User: The target is a helix-turn-helix protein: MSNFGDRLRELRKLNKITQKQLSIDIHISERGVQSYESNEKKPGLDVLIALSDYFNVSLDYLAGLSDNPKINK

The starting nanobody, numbered sequentially like the target, is: EVQLVESGGGLVQAGGSLRLFCAASGFTFSFLKIAWLRQAPGKRREWVALIASEDNTEYADSVKDRFTISRDNAKNTVSLQMNSLKPEDTAIYFCARKFMDGYNLWGQGTQVTVSS

Predicted complex (target, then binder):
């Protein structure tokens, strides 16, 4: 089961977005993005929701609870 | 440097069709939520259409069944097919990247003019 940090890195790379660009877009520090991707730090709910919306993927996928990235309606 | 660029605007007679394109430079937007908005002279900018995925599109009531938003991942573009155009569709059309309850990246717009 992939963890949050690994999935964040995968999503970012798939979309060809740098850590710096992501940090600007979701209004967190670049160091914060690095910490999330290295699994040094867990995101709060606000950051998790922002990432789900940013990448257009389900919260379950980001949390590692599902391999299906599609958002349920 | 990330940019969205609109193209395809122009002058068209009522009842006619146009296809607008939104292209990204500096990044791939294959899975991103992309919207079209428009601003007529003297009016506020209004939302027109949104694409979140191939199967997840939304339209303003005023354009429903006349406009179709679609995505071409191979060309890294989103397009807006506009059919049965009316003079009230005259506006500057913008593509924008939707993020949360707003938009965090805008094109400069393309003019669409529908003559009667």
């Amino acid at each position: 089961m992939s963890n949050f940090g690994d999935r964040l890195r995968e999503l970012r790379k798939l979309n060809k977005i740098t850590q710096k660009q992501l940090s600007i877009d979701i209004h967190i520090s670049e160091r914060g993005v690095q910490s999330y991707e290295s699994n040094e730090k867990k995101p709060g709910l606000d950051v998790l929701i922002a990432l789900s919306d940013y990448f257009n993927v389900s919260l379950d996928y980001l949390a590692g609870l599902s391999d299906n990235p599609k958002i349920n309606k | 440097e990330v940019q969205l660029v609109e193209s395809g605007g122009g002058l068209v007679q009522a009842g006619g069709s146009l296809r607008l394109f939104c292209a990204a430079s500096g990044f791939t937007f294959s899975f991103l939520k992309i919207a079209w908005l428009r601003q007529a002279p003297g009016k506020r900018r209004e939302w027109v259409a949104l694409i979140a995925s191939e199967d997840n599109t939304e339209y303003a009531d005023s354009v429903k069944d006349r406009f179709t938003i679609s995505r071409d991942n191979a060309k890294n573009t989103v397009s807006l097919q506009m059919n049965s155009l009316k003079p009230e569709d005259t506006a500057i059309y913008f593509c924008a990247r939707k993020f949360m309850d707003g938009y965090n990246l805008w094109g400069q717009g393309t003019q669409v003019t529908v003559s009667s």

Reply: Every structure and outcome here comes from computational prediction, with no experimental confirmation.

User: The first trial is F31N in CDR1. The starting design has no reliable pose, so Phe31 has no contacts to cite. Summarise the consequence for binding.

Reply: Predicted binding is greatly enhanced, and this variant becomes the reference. Asn31 hydrogen-bonds to the backbone of target Asn56, and its own backbone bonds to that residue too. A small amide probably anchors the loop through polar pairing that a phenyl ring cannot offer.

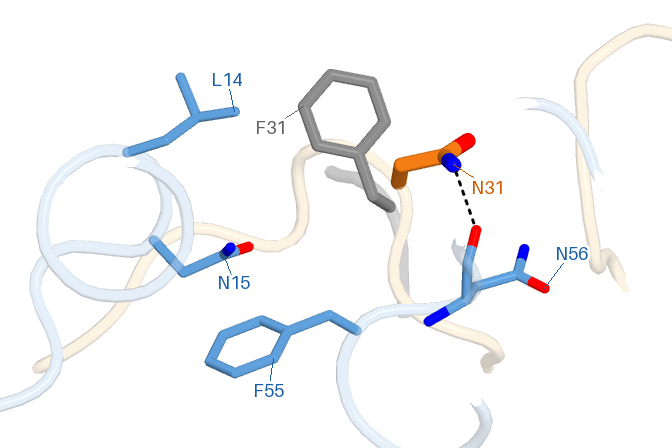
F31N is shown with the old side chain gray, the new one orange, and target Leu14, Asn15, Phe55 and Asn56 blue. Only one of the repeated predictions is pictured each time, with dashes for its possible hydrogen bonds; the text follows the consensus of the predictions, so the two can differ.

User: The binder's own Asn56, in CDR2, has no consistent target contact. Tell me whether N56Q improves affinity.

Reply: No, predicted affinity drops sharply. The longer Gln56 just grazes target Lys73, which does not explain so large a loss.

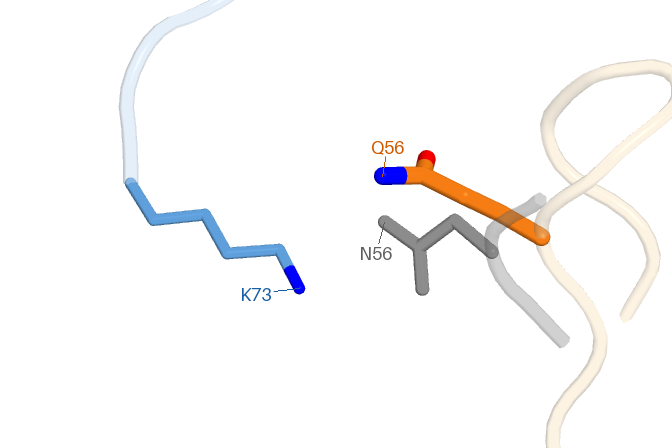
The binder's N56Q is shown with target Lys73.

User: Phe29 in CDR1 brushes target Asn15. Does F29I strengthen binding?

Reply: No, modelled binding gets much weaker, and the variant cannot be placed reliably. Since Phe29 makes so little contact, its ring may matter mainly for supporting the shape of CDR1.

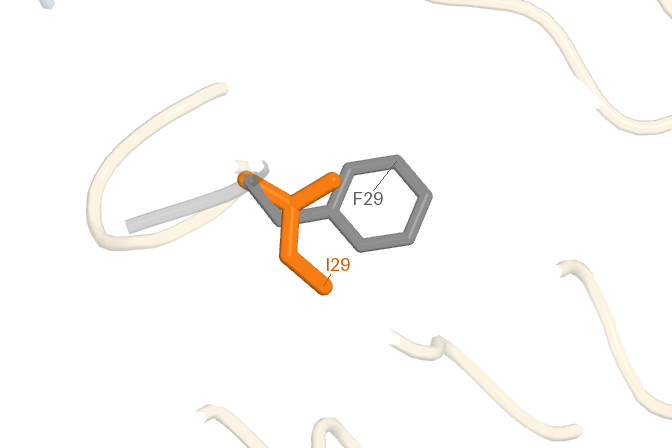
F29I is overlaid on the reference pose, with no target residue near enough to draw.

User: In CDR2, the backbone of Ala52 hydrogen-bonds to target Asn56. In CDR3, Asn104 lightly touches target Asp25 and Tyr54. Summarise the effect of A52Q+N104F.

Reply: Predicted binding is greatly reduced. No dependable pose emerges, so there are no new contacts to read. Both replacements add bulk near the interface, and either or both could be responsible.

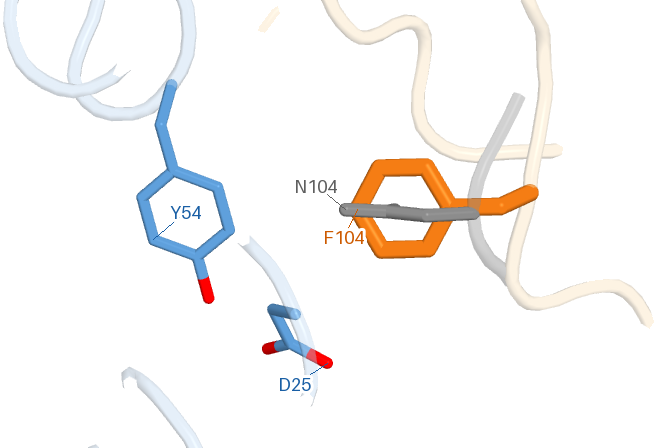
N104F is overlaid on the reference pose beside target Asp25 and Tyr54.

User: Does N104L alone improve affinity, at that same light contact with target Asp25 and Tyr54?

Reply: No, computed affinity drops steeply, and the pose is again uncertain. Leucine is close to asparagine in size but cannot hydrogen-bond through its side chain, so the amide may suit this spot beside an acid and a tyrosine.

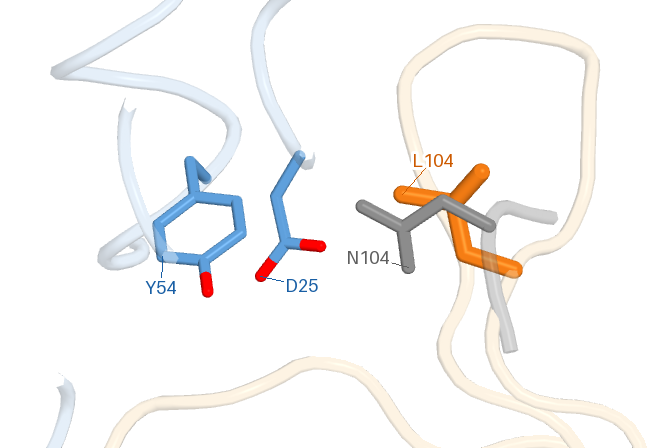
N104L is overlaid on the reference pose beside target Asp25 and Tyr54.

User: In CDR1, Thr28 hydrogen-bonds to the backbone of target Leu14, pairs backbones with Asn15, and rests against Asn15 and Lys16. Binder Ser30 only skims Leu14 and Asn15. Does T28L+S30I strengthen binding?

Reply: Yes, it strengthens predicted binding, and both replacements join F31N in the reference. Leu28 gives up the bond to target Leu14 but keeps the other contacts, while Ile30 packs against Leu14. Each also gains a hydrogen bond from its backbone to target Asn15. Added hydrophobic contact and a better-seated loop probably help, though neither replacement can be credited separately.

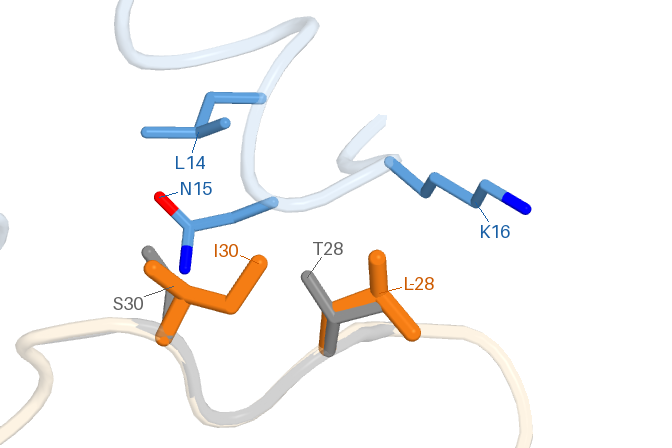
T28L+S30I is shown with target Leu14, Asn15 and Lys16.

User: Binder Asn104 still grazes target Asp25 and Tyr54. Summarise the consequence of N104D.

Reply: Binding is predicted to be greatly reduced. Asp104 puts a negative charge near target Asp25, and binder Asn31 loses its bond to the backbone of target Asn56. Repulsion may contribute, but uncharged leucine also fares badly, suggesting a more specific preference for asparagine.

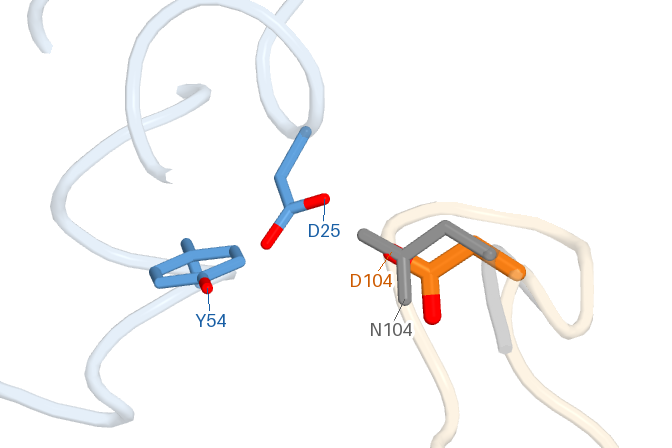
N104D is shown with target Asp25 and Tyr54.

User: Binder Asn56 still lacks a stable partner on the target. Tell me whether N56Q improves affinity in the present reference.

Reply: No, expected affinity drops. Gln56 brushes target Asn56, while binder Asn31 loses its hydrogen bonds to the backbones of target Phe55 and Asn56. The cost may be indirect, through a disturbance of that CDR1 anchor in this variant.

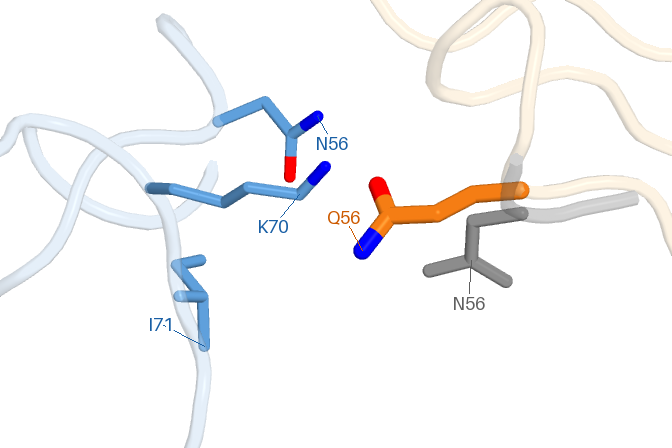
The binder's N56Q is shown with target Asn56, Lys70 and Ile71.

User: Phe99 in CDR3 nestles against target Ile26, Ala50 and Tyr54. Does F99V strengthen binding?

Reply: No, predicted binding gets much weaker, with no trustworthy pose. Those target residues form a largely hydrophobic patch that a broad aromatic ring can cover. Valine is also hydrophobic, but probably too short to span it.

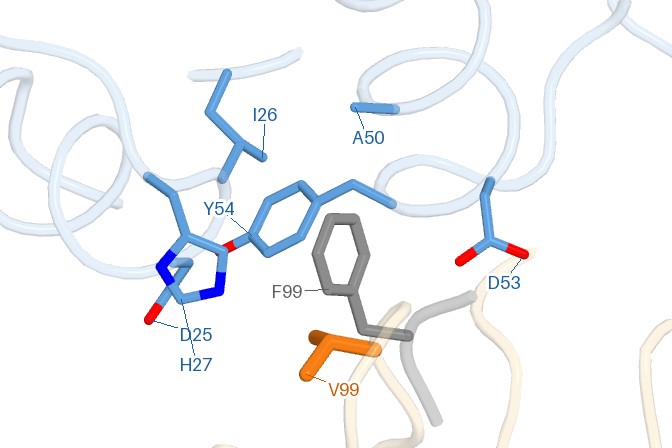
F99V is shown with target Asp25, Ile26, His27, Ala50, Asp53 and Tyr54.

User: In CDR2, Ala52 bonds through its backbone to target Asn56, and Asp55 makes no lasting contact. Summarise the effect of A52L+D55E.

Reply: Modelled binding is greatly reduced. Leu52 keeps the backbone bond, and Glu55 finds no regular partner. In CDR1, however, Leu28 and Ile30 lose the backbone bonds they had gained to target Asn15, and Asn31 loses its bond to the backbone of target Phe55. The pair may shift how the neighbouring loop sits, but their separate shares are unknown.

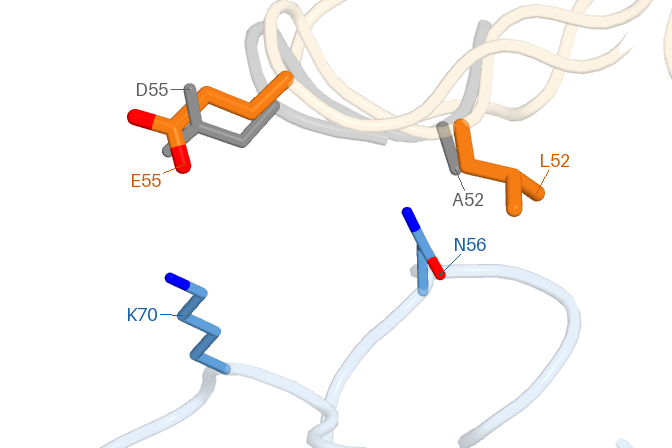
A52L+D55E is shown with target Asn56 and Lys70.

User: Does N56Q+N104D improve affinity? Binder Asn56 has no settled contact, and Asn104 skims target Asp25 and Tyr54.

Reply: No, predicted affinity drops sharply. Gln56 grazes target Asn56 and Lys73, and Asp104 holds no consistent contact. Binder Ile30 loses its backbone bond to target Asn15, and Asn31 its bonds to the backbones of target Phe55 and Asn56. Each replacement is unfavourable alone, and together they appear to loosen CDR1.

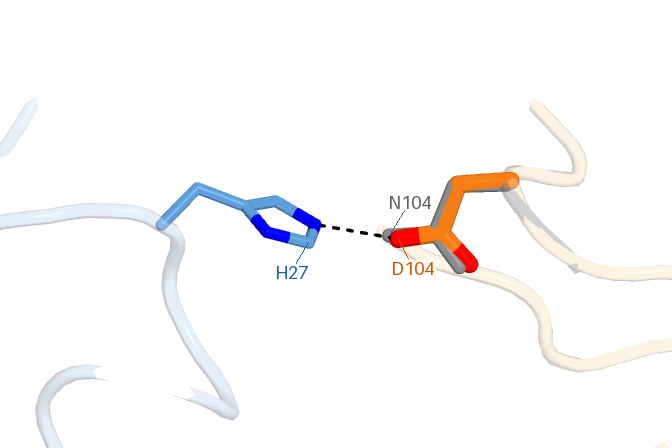
N104D is shown near target His27, with the reference binder overlaid on the new pose.

User: Lys98 in CDR3 makes only glancing contact with target Asp53. Does K98P strengthen binding?

Reply: No, computed binding gets weaker. Pro98 keeps that glancing contact, and binder Met100 gains packing against target Ala50, but Asn31 loses its bond to the backbone of target Phe55. Proline restricts the backbone and removes a positive charge near an acid, either of which could outweigh the added packing.

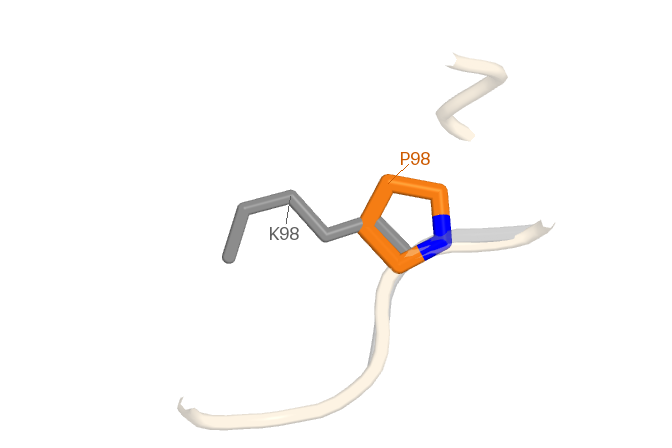
K98P is shown with no target residue near enough to draw.

User: Binder Phe29 brushes target Asn15, while Asn104 brushes Asp25 and Tyr54. Summarise the consequence of F29I+N104D.

Reply: Predicted binding is greatly reduced. Ile29 has no persistent contact, and Asp104 hydrogen-bonds to target His27. Binder Asn31 loses its bonds to the backbones of target Phe55 and Asn56, so the new bond apparently cannot make up for a disturbed anchor.

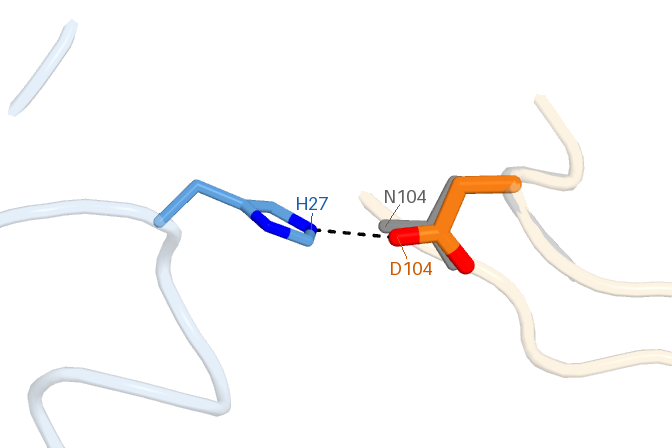
N104D is shown with target His27, the reference binder being laid onto the new pose.

User: Leu32 in CDR1 lies against target Asn15 and Phe55. Tell me whether L32Y improves affinity.

Reply: No, modelled affinity drops steeply, and no reliable placement remains. Tyrosine's larger, rigid ring and polar hydroxyl probably fit poorly in a space that suits leucine.

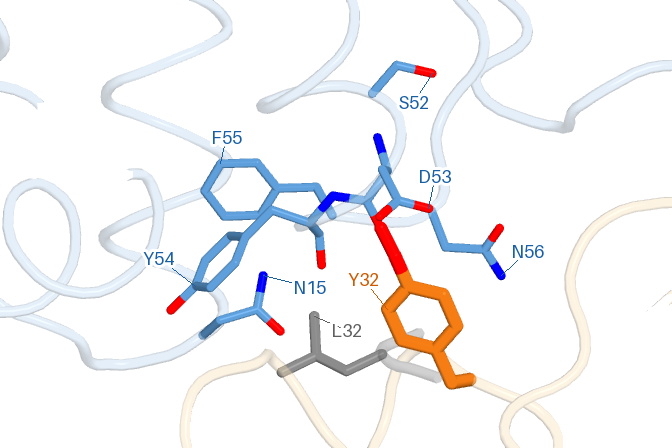
L32Y is shown with target Asn15, Ser52, Asp53, Tyr54, Phe55 and Asn56.

User: Binder Ala52 has its backbone bond to target Asn56, and binder Asn56 has no regular partner. Does A52L+N56Q strengthen binding?

Reply: No, predicted binding stays about the same, so the reference is kept. Leu52 retains the bond, as a backbone interaction can despite a new side chain, and Gln56 makes no stable contact. N56Q alone is unfavourable, so Leu52 seems to offset it, though the contacts do not show how. Bulk at position 52 is therefore not always harmful.

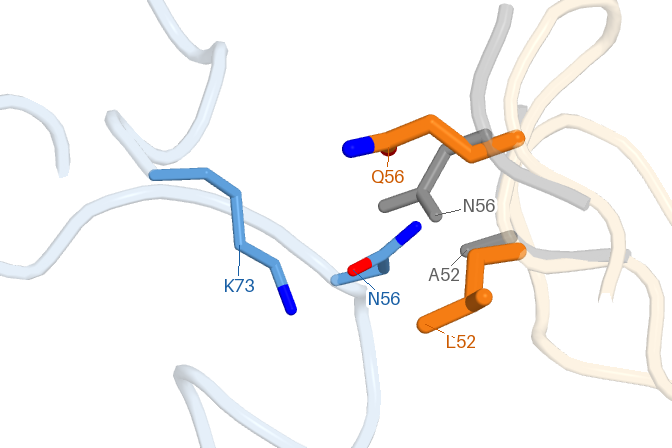
A52L+N56Q is shown with target Asn56 and Lys73.

User: Gly26 in CDR1 just reaches target Lys16. Summarise the effect of G26L.

Reply: Expected binding is greatly reduced, and the pose becomes uncertain. Glycine allows backbone angles that other residues resist, so leucine may distort the start of CDR1 or simply crowd it.

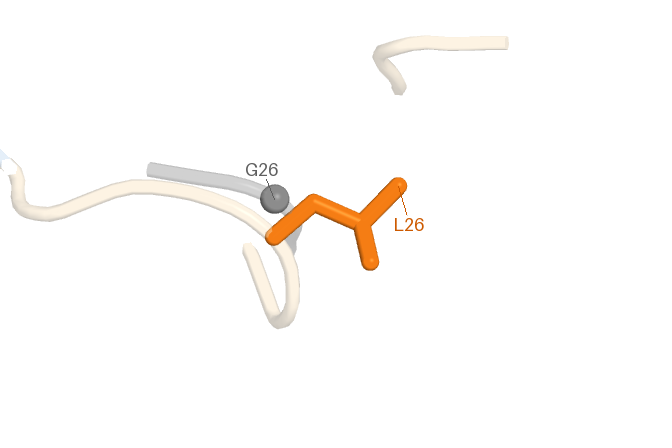
G26L is overlaid on the reference pose, with no target residue near enough to draw.

User: Which design is best overall?

Reply: F31N+T28L+S30I, which has a confidently modelled interface and far better predicted binding than the start. Its sequence is: EVQLVESGGGLVQAGGSLRLFCAASGFLFINLKIAWLRQAPGKRREWVALIASEDNTEYADSVKDRFTISRDNAKNTVSLQMNSLKPEDTAIYFCARKFMDGYNLWGQGTQVTVSS

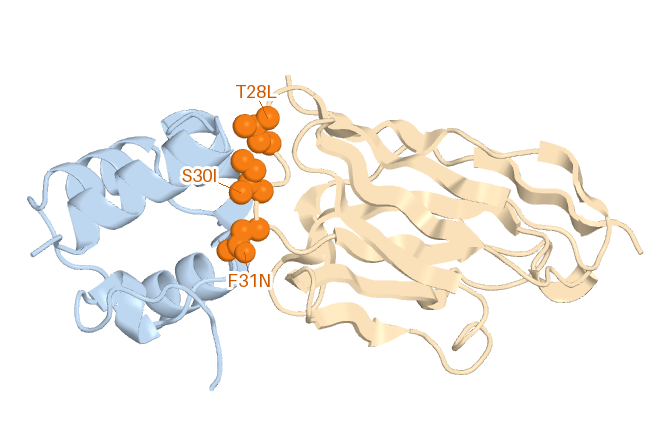
The whole final complex shows the target pale blue, the binder pale orange, and the side chains that differ from the start as orange spheres.

User: What does this target want from a binder?

Reply: The predictions favour a CDR1 that combines a polar anchor with aliphatic packing. A small amide at position 31 bonds to the backbones of target Phe55 and Asn56. Around it, binder Leu28, Ile30 and Leu32 cover target Leu14, Asn15, Lys16 and Phe55. Backbone bonds tie positions 28 and 30 to target Asn15, and positions 31 and 52 to target Asn56.

In CDR3 they favour large hydrophobic side chains: aromatic Phe99 against target Ile26, Ala50 and Tyr54, and Met100 against Ile49 and Asp53. Positive residues meet the target's acids, with binder Lys33 forming a salt bridge to Asp53 and Arg97 to Asp25, while framework Val2 rests on target Gln21. The roles of Val2, Lys33, Arg97 and Met100 are inferred from modelled contacts alone.

The predictions disfavour shrinking binder Phe99 to valine, enlarging Leu32 to tyrosine, putting proline at 98, or introducing N56Q alone. They also favour keeping Gly26, Phe29 and Asn104 despite their slight contacts, and avoiding replacements elsewhere that cost Asn31 its hydrogen bonds.